Side-chain replacements in a nanobody against 4-oxalocrotonate tautomerase

Target, 4-oxalocrotonate tautomerase from Planctomyces sp. SH-PL62: MPMYTIVIQSGSVDETAKASLAAEITALHVELSAVPKDWVHVVFQEYAPGSGFNAGEAGPLVALTAAIRSGRSADYKHRLLTSLWTLVKGATGALDEQIVVGLQEVGPGQAMEMGRVMPEVDSNVS

Starting nanobody (both chains numbered sequentially): QVQLQESGGGLVQAGGSLRLSCAASGRTFSILAMGWFRKAPGKEREFVAAILWYSGSTYYADSVKGRFAFSRDNAKNTVYLQMNSLKPEDTAVYYCVAAKNFKIKGMRESDADYWGQGTQVTVSS

This is the structural model for those sequences.
Amino acid sequence: MPMYTIVIQSGSVDETAKASLAAEITALHVELSAVPKDWVHVVFQEYAPGSGFNAGEAGPLVALTAAIRSGRSADYKHRLLTSLWTLVKGATGALDEQIVVGLQEVGPGQAMEMGRVMPEVDSNVS
Amino acid sequence: QVQLQESGGGLVQAGGSLRLSCAASGRTFSILAMGWFRKAPGKEREFVAAILWYSGSTYYADSVKGRFAFSRDNAKNTVYLQMNSLKPEDTAVYYCVAAKNFKIKGMRESDADYWGQGTQVTVSS
């Protein structure tokens, strides 16, 4: 972990833009969190035009969810959220009302990685 | 606002080398890419190179691949364009640019939000 899921309308970004955004998210996460690059996962989930809705009206949207281990400070989470917002907006050109960025914190015993159930967050992790 | 200041241009013989520098100052936190464009007499401005802000991934126009190397300092305040094996057709005014959006295969002129004043590179035969 972390695990980044980006739900986006098919055709709104090309394959090269996806690779770049994934690389930028990975580097941002490593820089902010000081975790190994190998722990960072990014996936795009595309939906067909007409399947996105904003305020009840059909239209494109971009939803990024970052699943992270619980125990990070409020300041860390704010910096991560605002940085991810900037990347998504810059890469997609989406309007503010078309973007959602959220964190999902995962507690001890709630994730399995590299063949191991993650026991608990190290108390010295900020 | 972001301010960009180029340096390192000049006159060089064909086959020679130059290193361009661009110092960025101001509110750089919204920048997602930096790049270089060039304008030769009688030609449209053309993309030369780009570097992505977080990963440092670099992209080059086909005409300069293998000859030019784009890099940056550790603080990301200064970027460098090392130009080797220079040819007369590389003669142009070189502009440092910064963008709040990014395109992977090359920054379009319309993507560049901030422009430096330009620095002249002249390659004599």

All structures, and all gains, losses and neutral effects reported here, were computed rather than measured.

1. The first design carried L52->V/Y54->F in CDR2. Both original residues lay against target E24, and Y54 also made a backbone hydrogen bond to it and contacted target L28 and L87. Modelling suggested that the pair greatly hindered recognition. No reliable pose emerged. A shorter side chain at 52, the missing hydroxyl at 54, or both may have been responsible.

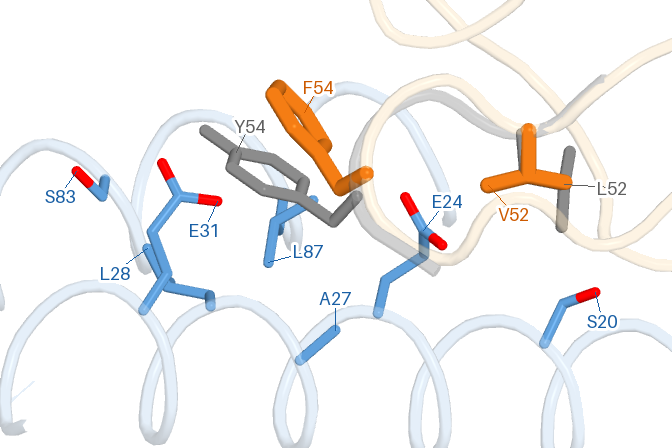
L52->V/Y54->F overlaid on the earlier pose near target E24, L28 and L87, with old side chains gray, new ones orange and target residues blue. Throughout, dashed lines are the polar contacts of just the one model drawn; a bond that most other predictions lack is treated as absent in the text.

2. Y59->S shortened a CDR2 residue that only grazed target S20. Checked in silico, it looked like a downgrade from the starting design. The binder could not be placed with confidence, which so marginal a contact did not explain.

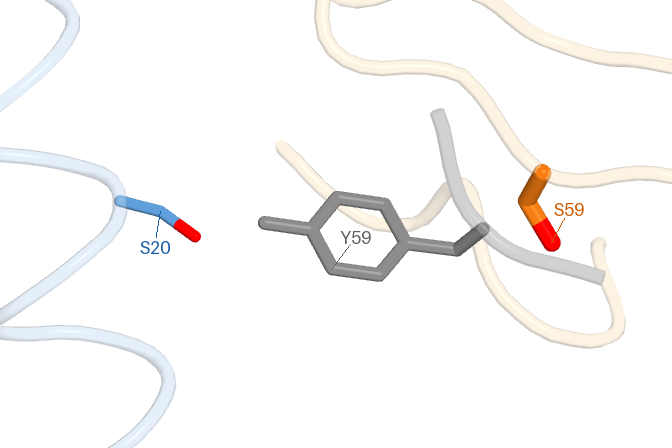
Y59->S beside target S20.

3. S55->T/I104->L altered two loops. In CDR2, S55 contacted target A23 and hydrogen-bonded to target E24 through backbone and side chain; in CDR3, I104 rested on target T16, A17 and S20. Predicted binding was judged much worse than that of the running best. The pose became uncertain. Both replacements preserved chemistry but changed branching, suggesting a close steric fit at one site or both.

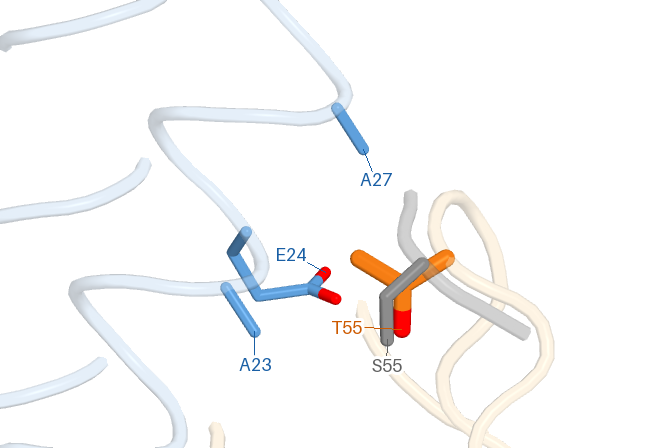
S55->T overlaid on the earlier pose near target A23, E24 and A27.

4. The next design carried L52->F/A99->S/F102->L. L52 had contacted target E24; in CDR3, A99 had no persistent contact and F102 lay on target S20 and A91. The computed verdict was an improved binder, and it became the running best. F52 reached target S20 as well as E24, while S99 stayed off the interface. L102 packed against target L21, E24 and A91 and formed a main-chain hydrogen bond with target G90. Leucine may have let the loop settle closer to the helices, although no replacement was tested alone.

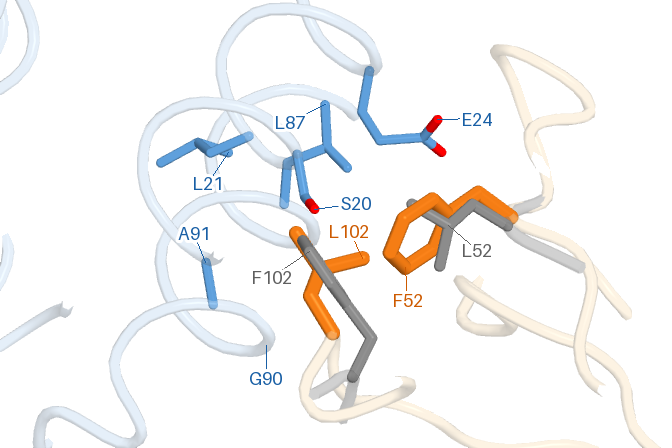
L52->F/F102->L among target S20, L21, E24, G90 and A91.

5. Y54->F/L102->G removed a hydroxyl from the ring lying on target E24, A27, L28 and L87, and the entire side chain that met target L21, E24 and A91. This was likely a large setback for predicted binding. No dependable complex was obtained. Glycine offers no side-chain packing and loosens a loop, but Y54->F, present in the first design too, could also have contributed.

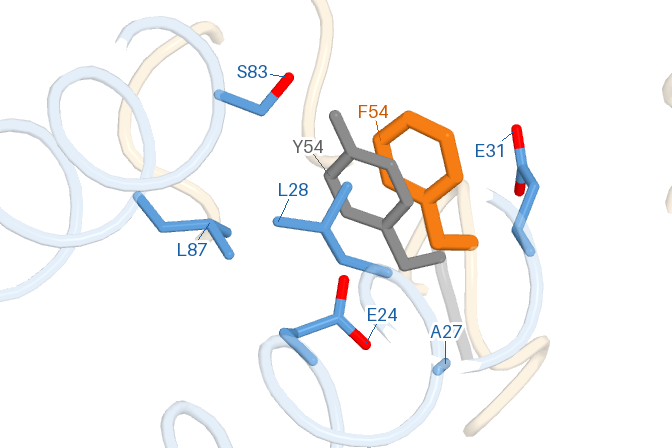
Y54->F overlaid on the earlier pose near target E24, A27, L28 and L87.

6. F29->S/L32->R changed CDR1, where F29 brushed target T82, S83 and T86, and L32 sat against target T86, L87 and G90. The model suggested that recognition was severely hindered. It found no convincing pose. A long, charged arginine plausibly fitted poorly on the largely nonpolar patch under L32, though this design did not separate the two replacements.

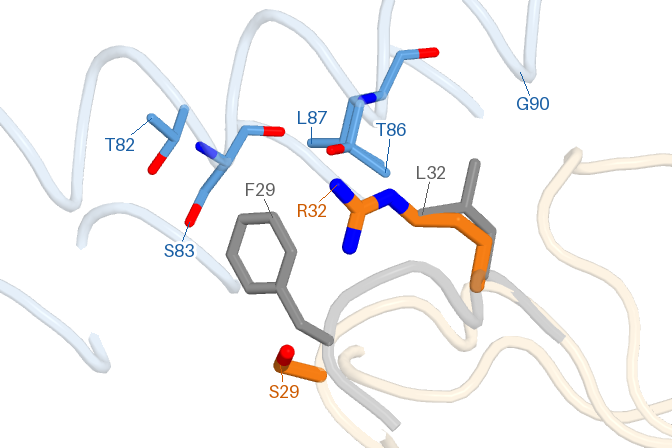
F29->S/L32->R overlaid on the earlier pose near target T82, S83, T86, L87 and G90.

7. F29->Q/L32->S/L102->H put polar residues in place of the peripheral F29 and two leucines, which together covered target L21, E24, T86, L87, G90 and A91. In silico, the result looked like a major downgrade. The binding mode was unresolved, perhaps because hydrophobic packing was given up on both sides of target G90.

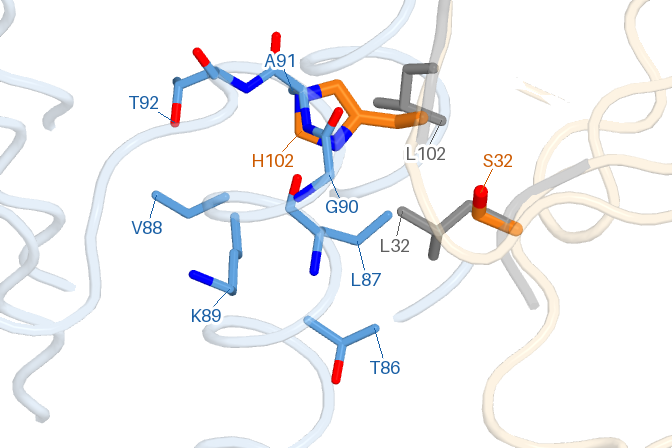
L32->S/L102->H overlaid on the earlier pose near target T86, L87, G90 and A91.

8. F29->S/Y54->H/Y59->I replaced three aromatics: F29 near target T82, S83 and T86, Y54 on target E24, A27, L28 and L87, and Y59 skimming target S20. Computed binding was judged far worse than that of the running best. H54 kept its contacts with target E24 and L28 and hydrogen-bonded to target E31, but no longer reached A27 or L87. S29 just touched target T86, I59 made no lasting contact, and framework K76 lost its salt bridge to target E31. The smaller, more polar ring at 54 may have left nonpolar surface uncovered, though its share of the loss was not isolated.

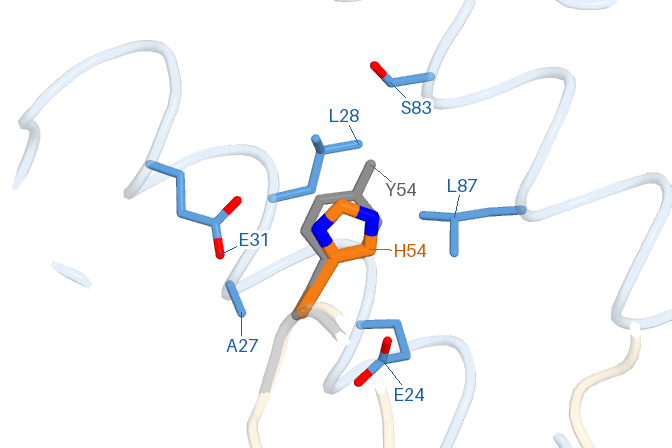
Y54->H among target E24, A27, L28, E31 and L87.

9. Y59->K introduced a positive charge where the tyrosine lightly touched target S20. The predicted verdict was an impaired binder. K59 found no stable partner, and binder F52 lost its packing on target S20. The effect may therefore have been indirect, through the seating of CDR2.

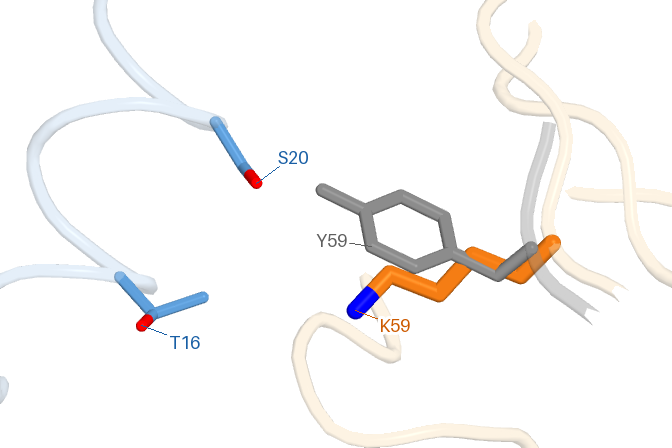
Y59->K near target T16 and S20.

10. F29->T placed a small polar residue where the ring brushed target T82, S83 and T86. For predicted binding it was likely a wash, and the running best was kept. T29 retained a faint contact with target T86, and binder K105 gained packing on target T16. The ring at 29 apparently contributed little, pointing suspicion at the replacements that had accompanied earlier changes here.

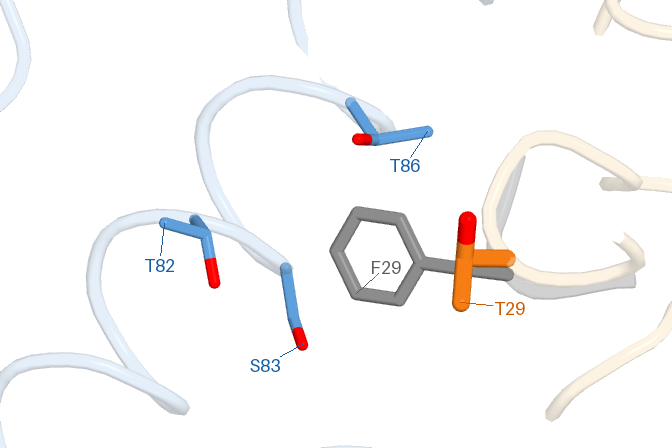
F29->T beside target T82, S83 and T86.

11. W53->R replaced a CDR2 tryptophan in only glancing contact with target E24. The model suggested enhanced recognition, and this design became the running best. R53 made a backbone hydrogen bond to target E24, joining those from binder Y54 and S55. A positive charge near the glutamate may have helped, but no salt bridge appeared, so a better-seated loop was also plausible. The salt bridge from binder K76 to target E31 disappeared and seemed dispensable.

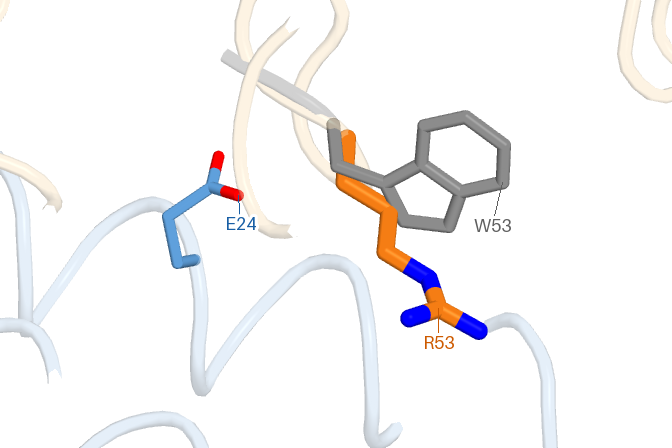
W53->R beside target E24.

12. F52->H/Y54->W/K100->H changed the rings lying on target S20 and E24 (F52) and on target E24, A27, L28 and L87 (Y54), plus a CDR3 lysine at the edge of target G90. Checked computationally, it looked like a steep downgrade. No trustworthy pose was found. Histidine may have been too polar at 52, or tryptophan too bulky at 54; the three effects could not be separated.

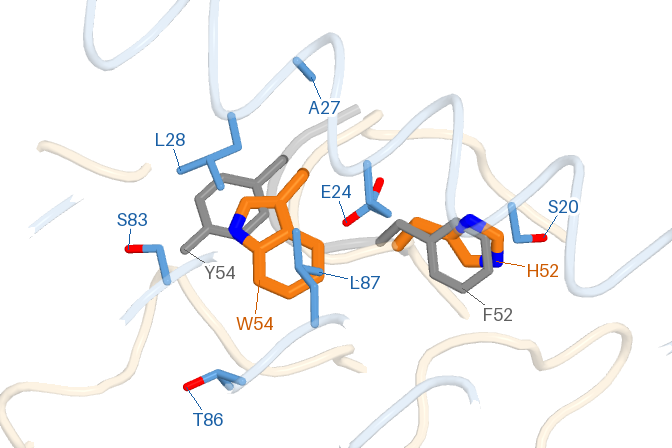
F52->H/Y54->W overlaid on the earlier pose near target S20, E24, A27, L28 and L87.

13. F52->R/L102->Y replaced the ring on target S20 and E24 and the leucine on target L21, E24, G90 and A91. Against the running best, modelled binding was judged much worse. The complex was poorly defined. Arginine may have sacrificed useful packing despite the nearby glutamate, and tyrosine may have crowded a site that suited leucine.

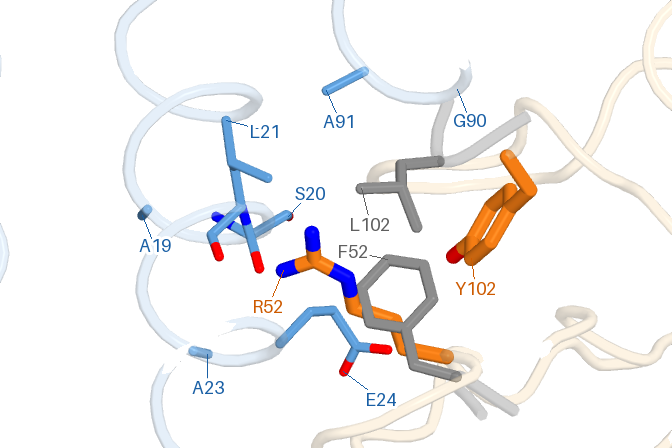
F52->R/L102->Y overlaid on the earlier pose near target S20, L21, E24, G90 and A91.

14. L32->R was tested alone, replacing the leucine on target T86, L87 and G90. The computed verdict was a severely impaired binder. Again there was no reliable pose, so this replacement could by itself have accounted for design 6. The patch probably needed a compact hydrophobic group and offered no partner for a buried charge.

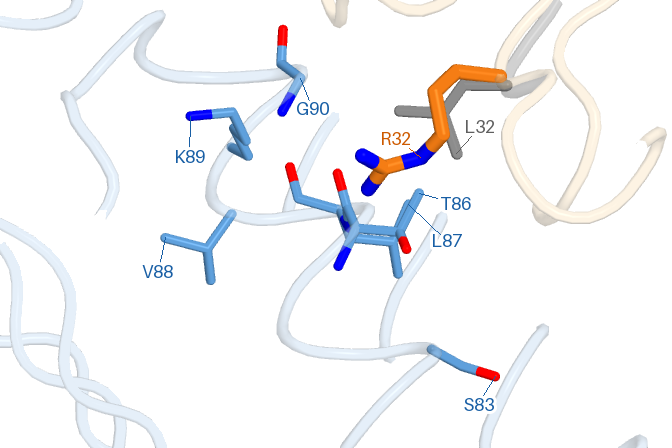
L32->R overlaid on the earlier pose near target T86, L87 and G90.

15. Y59->S/N101->K changed Y59, by then without any persistent target contact, and N101 in CDR3, which grazed target G90. The pair was likely an improvement in predicted binding and became the running best. Neither new residue gained contacts, but binder L102 added packing on target S20, while binder S55 left target A23. These shifts did not clearly explain the gain. Because Y59->S alone had fared worse in design 2, either K101 or the intervening replacements probably mattered.

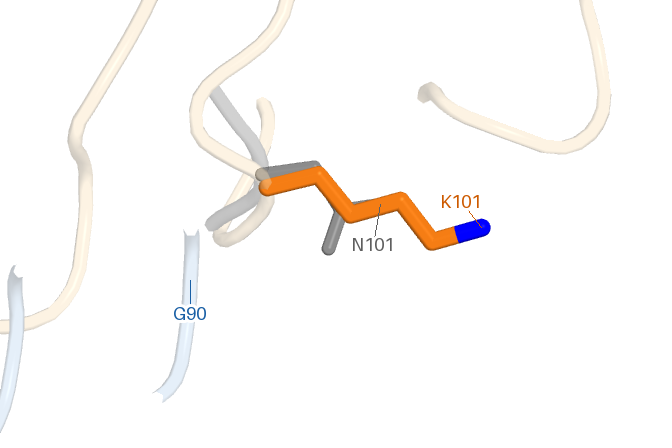
N101->K beside target G90.

16. L102->N replaced the leucine that packed against target S20, L21, E24 and A91 and shared a main-chain hydrogen bond with target G90. The model suggested that it strongly hindered recognition. The binder had no well-defined placement. Asparagine is close to leucine in size but polar, implying that this site needed hydrophobic character as well as fit.

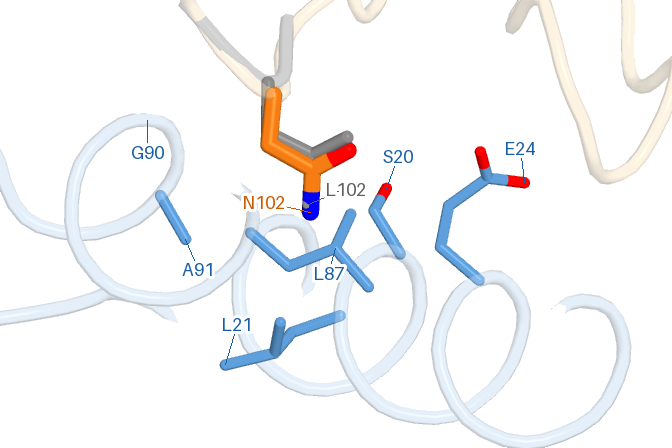
L102->N overlaid on the earlier pose near target S20, L21, E24, G90 and A91.

Design 15 was the best overall, carrying L52->F/W53->R/Y59->S/A99->S/N101->K/F102->L. Its predicted binding was far better than that of the starting nanobody, and its interface was modelled with confidence.

Final sequence: QVQLQESGGGLVQAGGSLRLSCAASGRTFSILAMGWFRKAPGKEREFVAAIFRYSGSTSYADSVKGRFAFSRDNAKNTVYLQMNSLKPEDTAVYYCVASKKLKIKGMRESDADYWGQGTQVTVSS

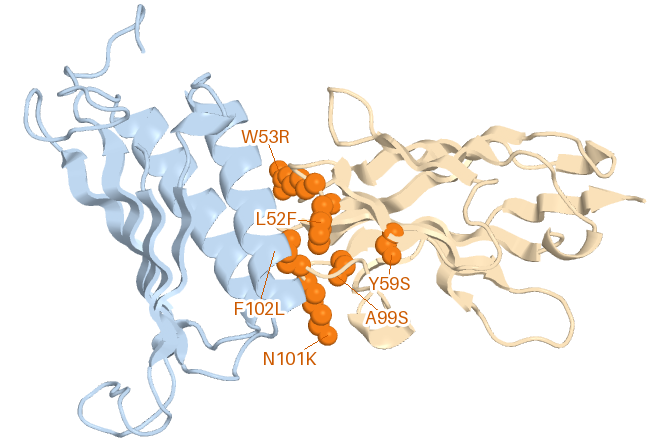
The final complex, with the target pale blue, the binder pale orange and side chains differing from the start as orange spheres.

The predictions favored a binder that covered two helical stretches of the target, S20 to L28 and T86 to A91, with hydrophobic side chains while surrounding target E24 with hydrogen bonds. Those bonds came from the backbone of binder R53, Y54 and S55 and the hydroxyl of S55; arginine was preferred to tryptophan at 53. Packing came from leucine at 32 on target T86, L87 and G90, phenylalanine at 52 on target S20 and E24, tyrosine at 54 on target E24, A27, L28 and L87, and leucine at 102 on target S20, L21, E24 and A91, with its main chain bonded to target G90.

The clearest things to avoid, on these predictions, were arginine at binder position 32 and asparagine at 102, each very costly alone. Every design that altered Y54 or S55, or put histidine or arginine at 52, also fared much worse, though always alongside other replacements. Position 29 tolerated threonine, and the salt bridge to target E31 appeared unnecessary. Position 59 called for caution despite its slight contact: serine and lysine were each disfavored alone, and serine was retained only in a later design together with K101.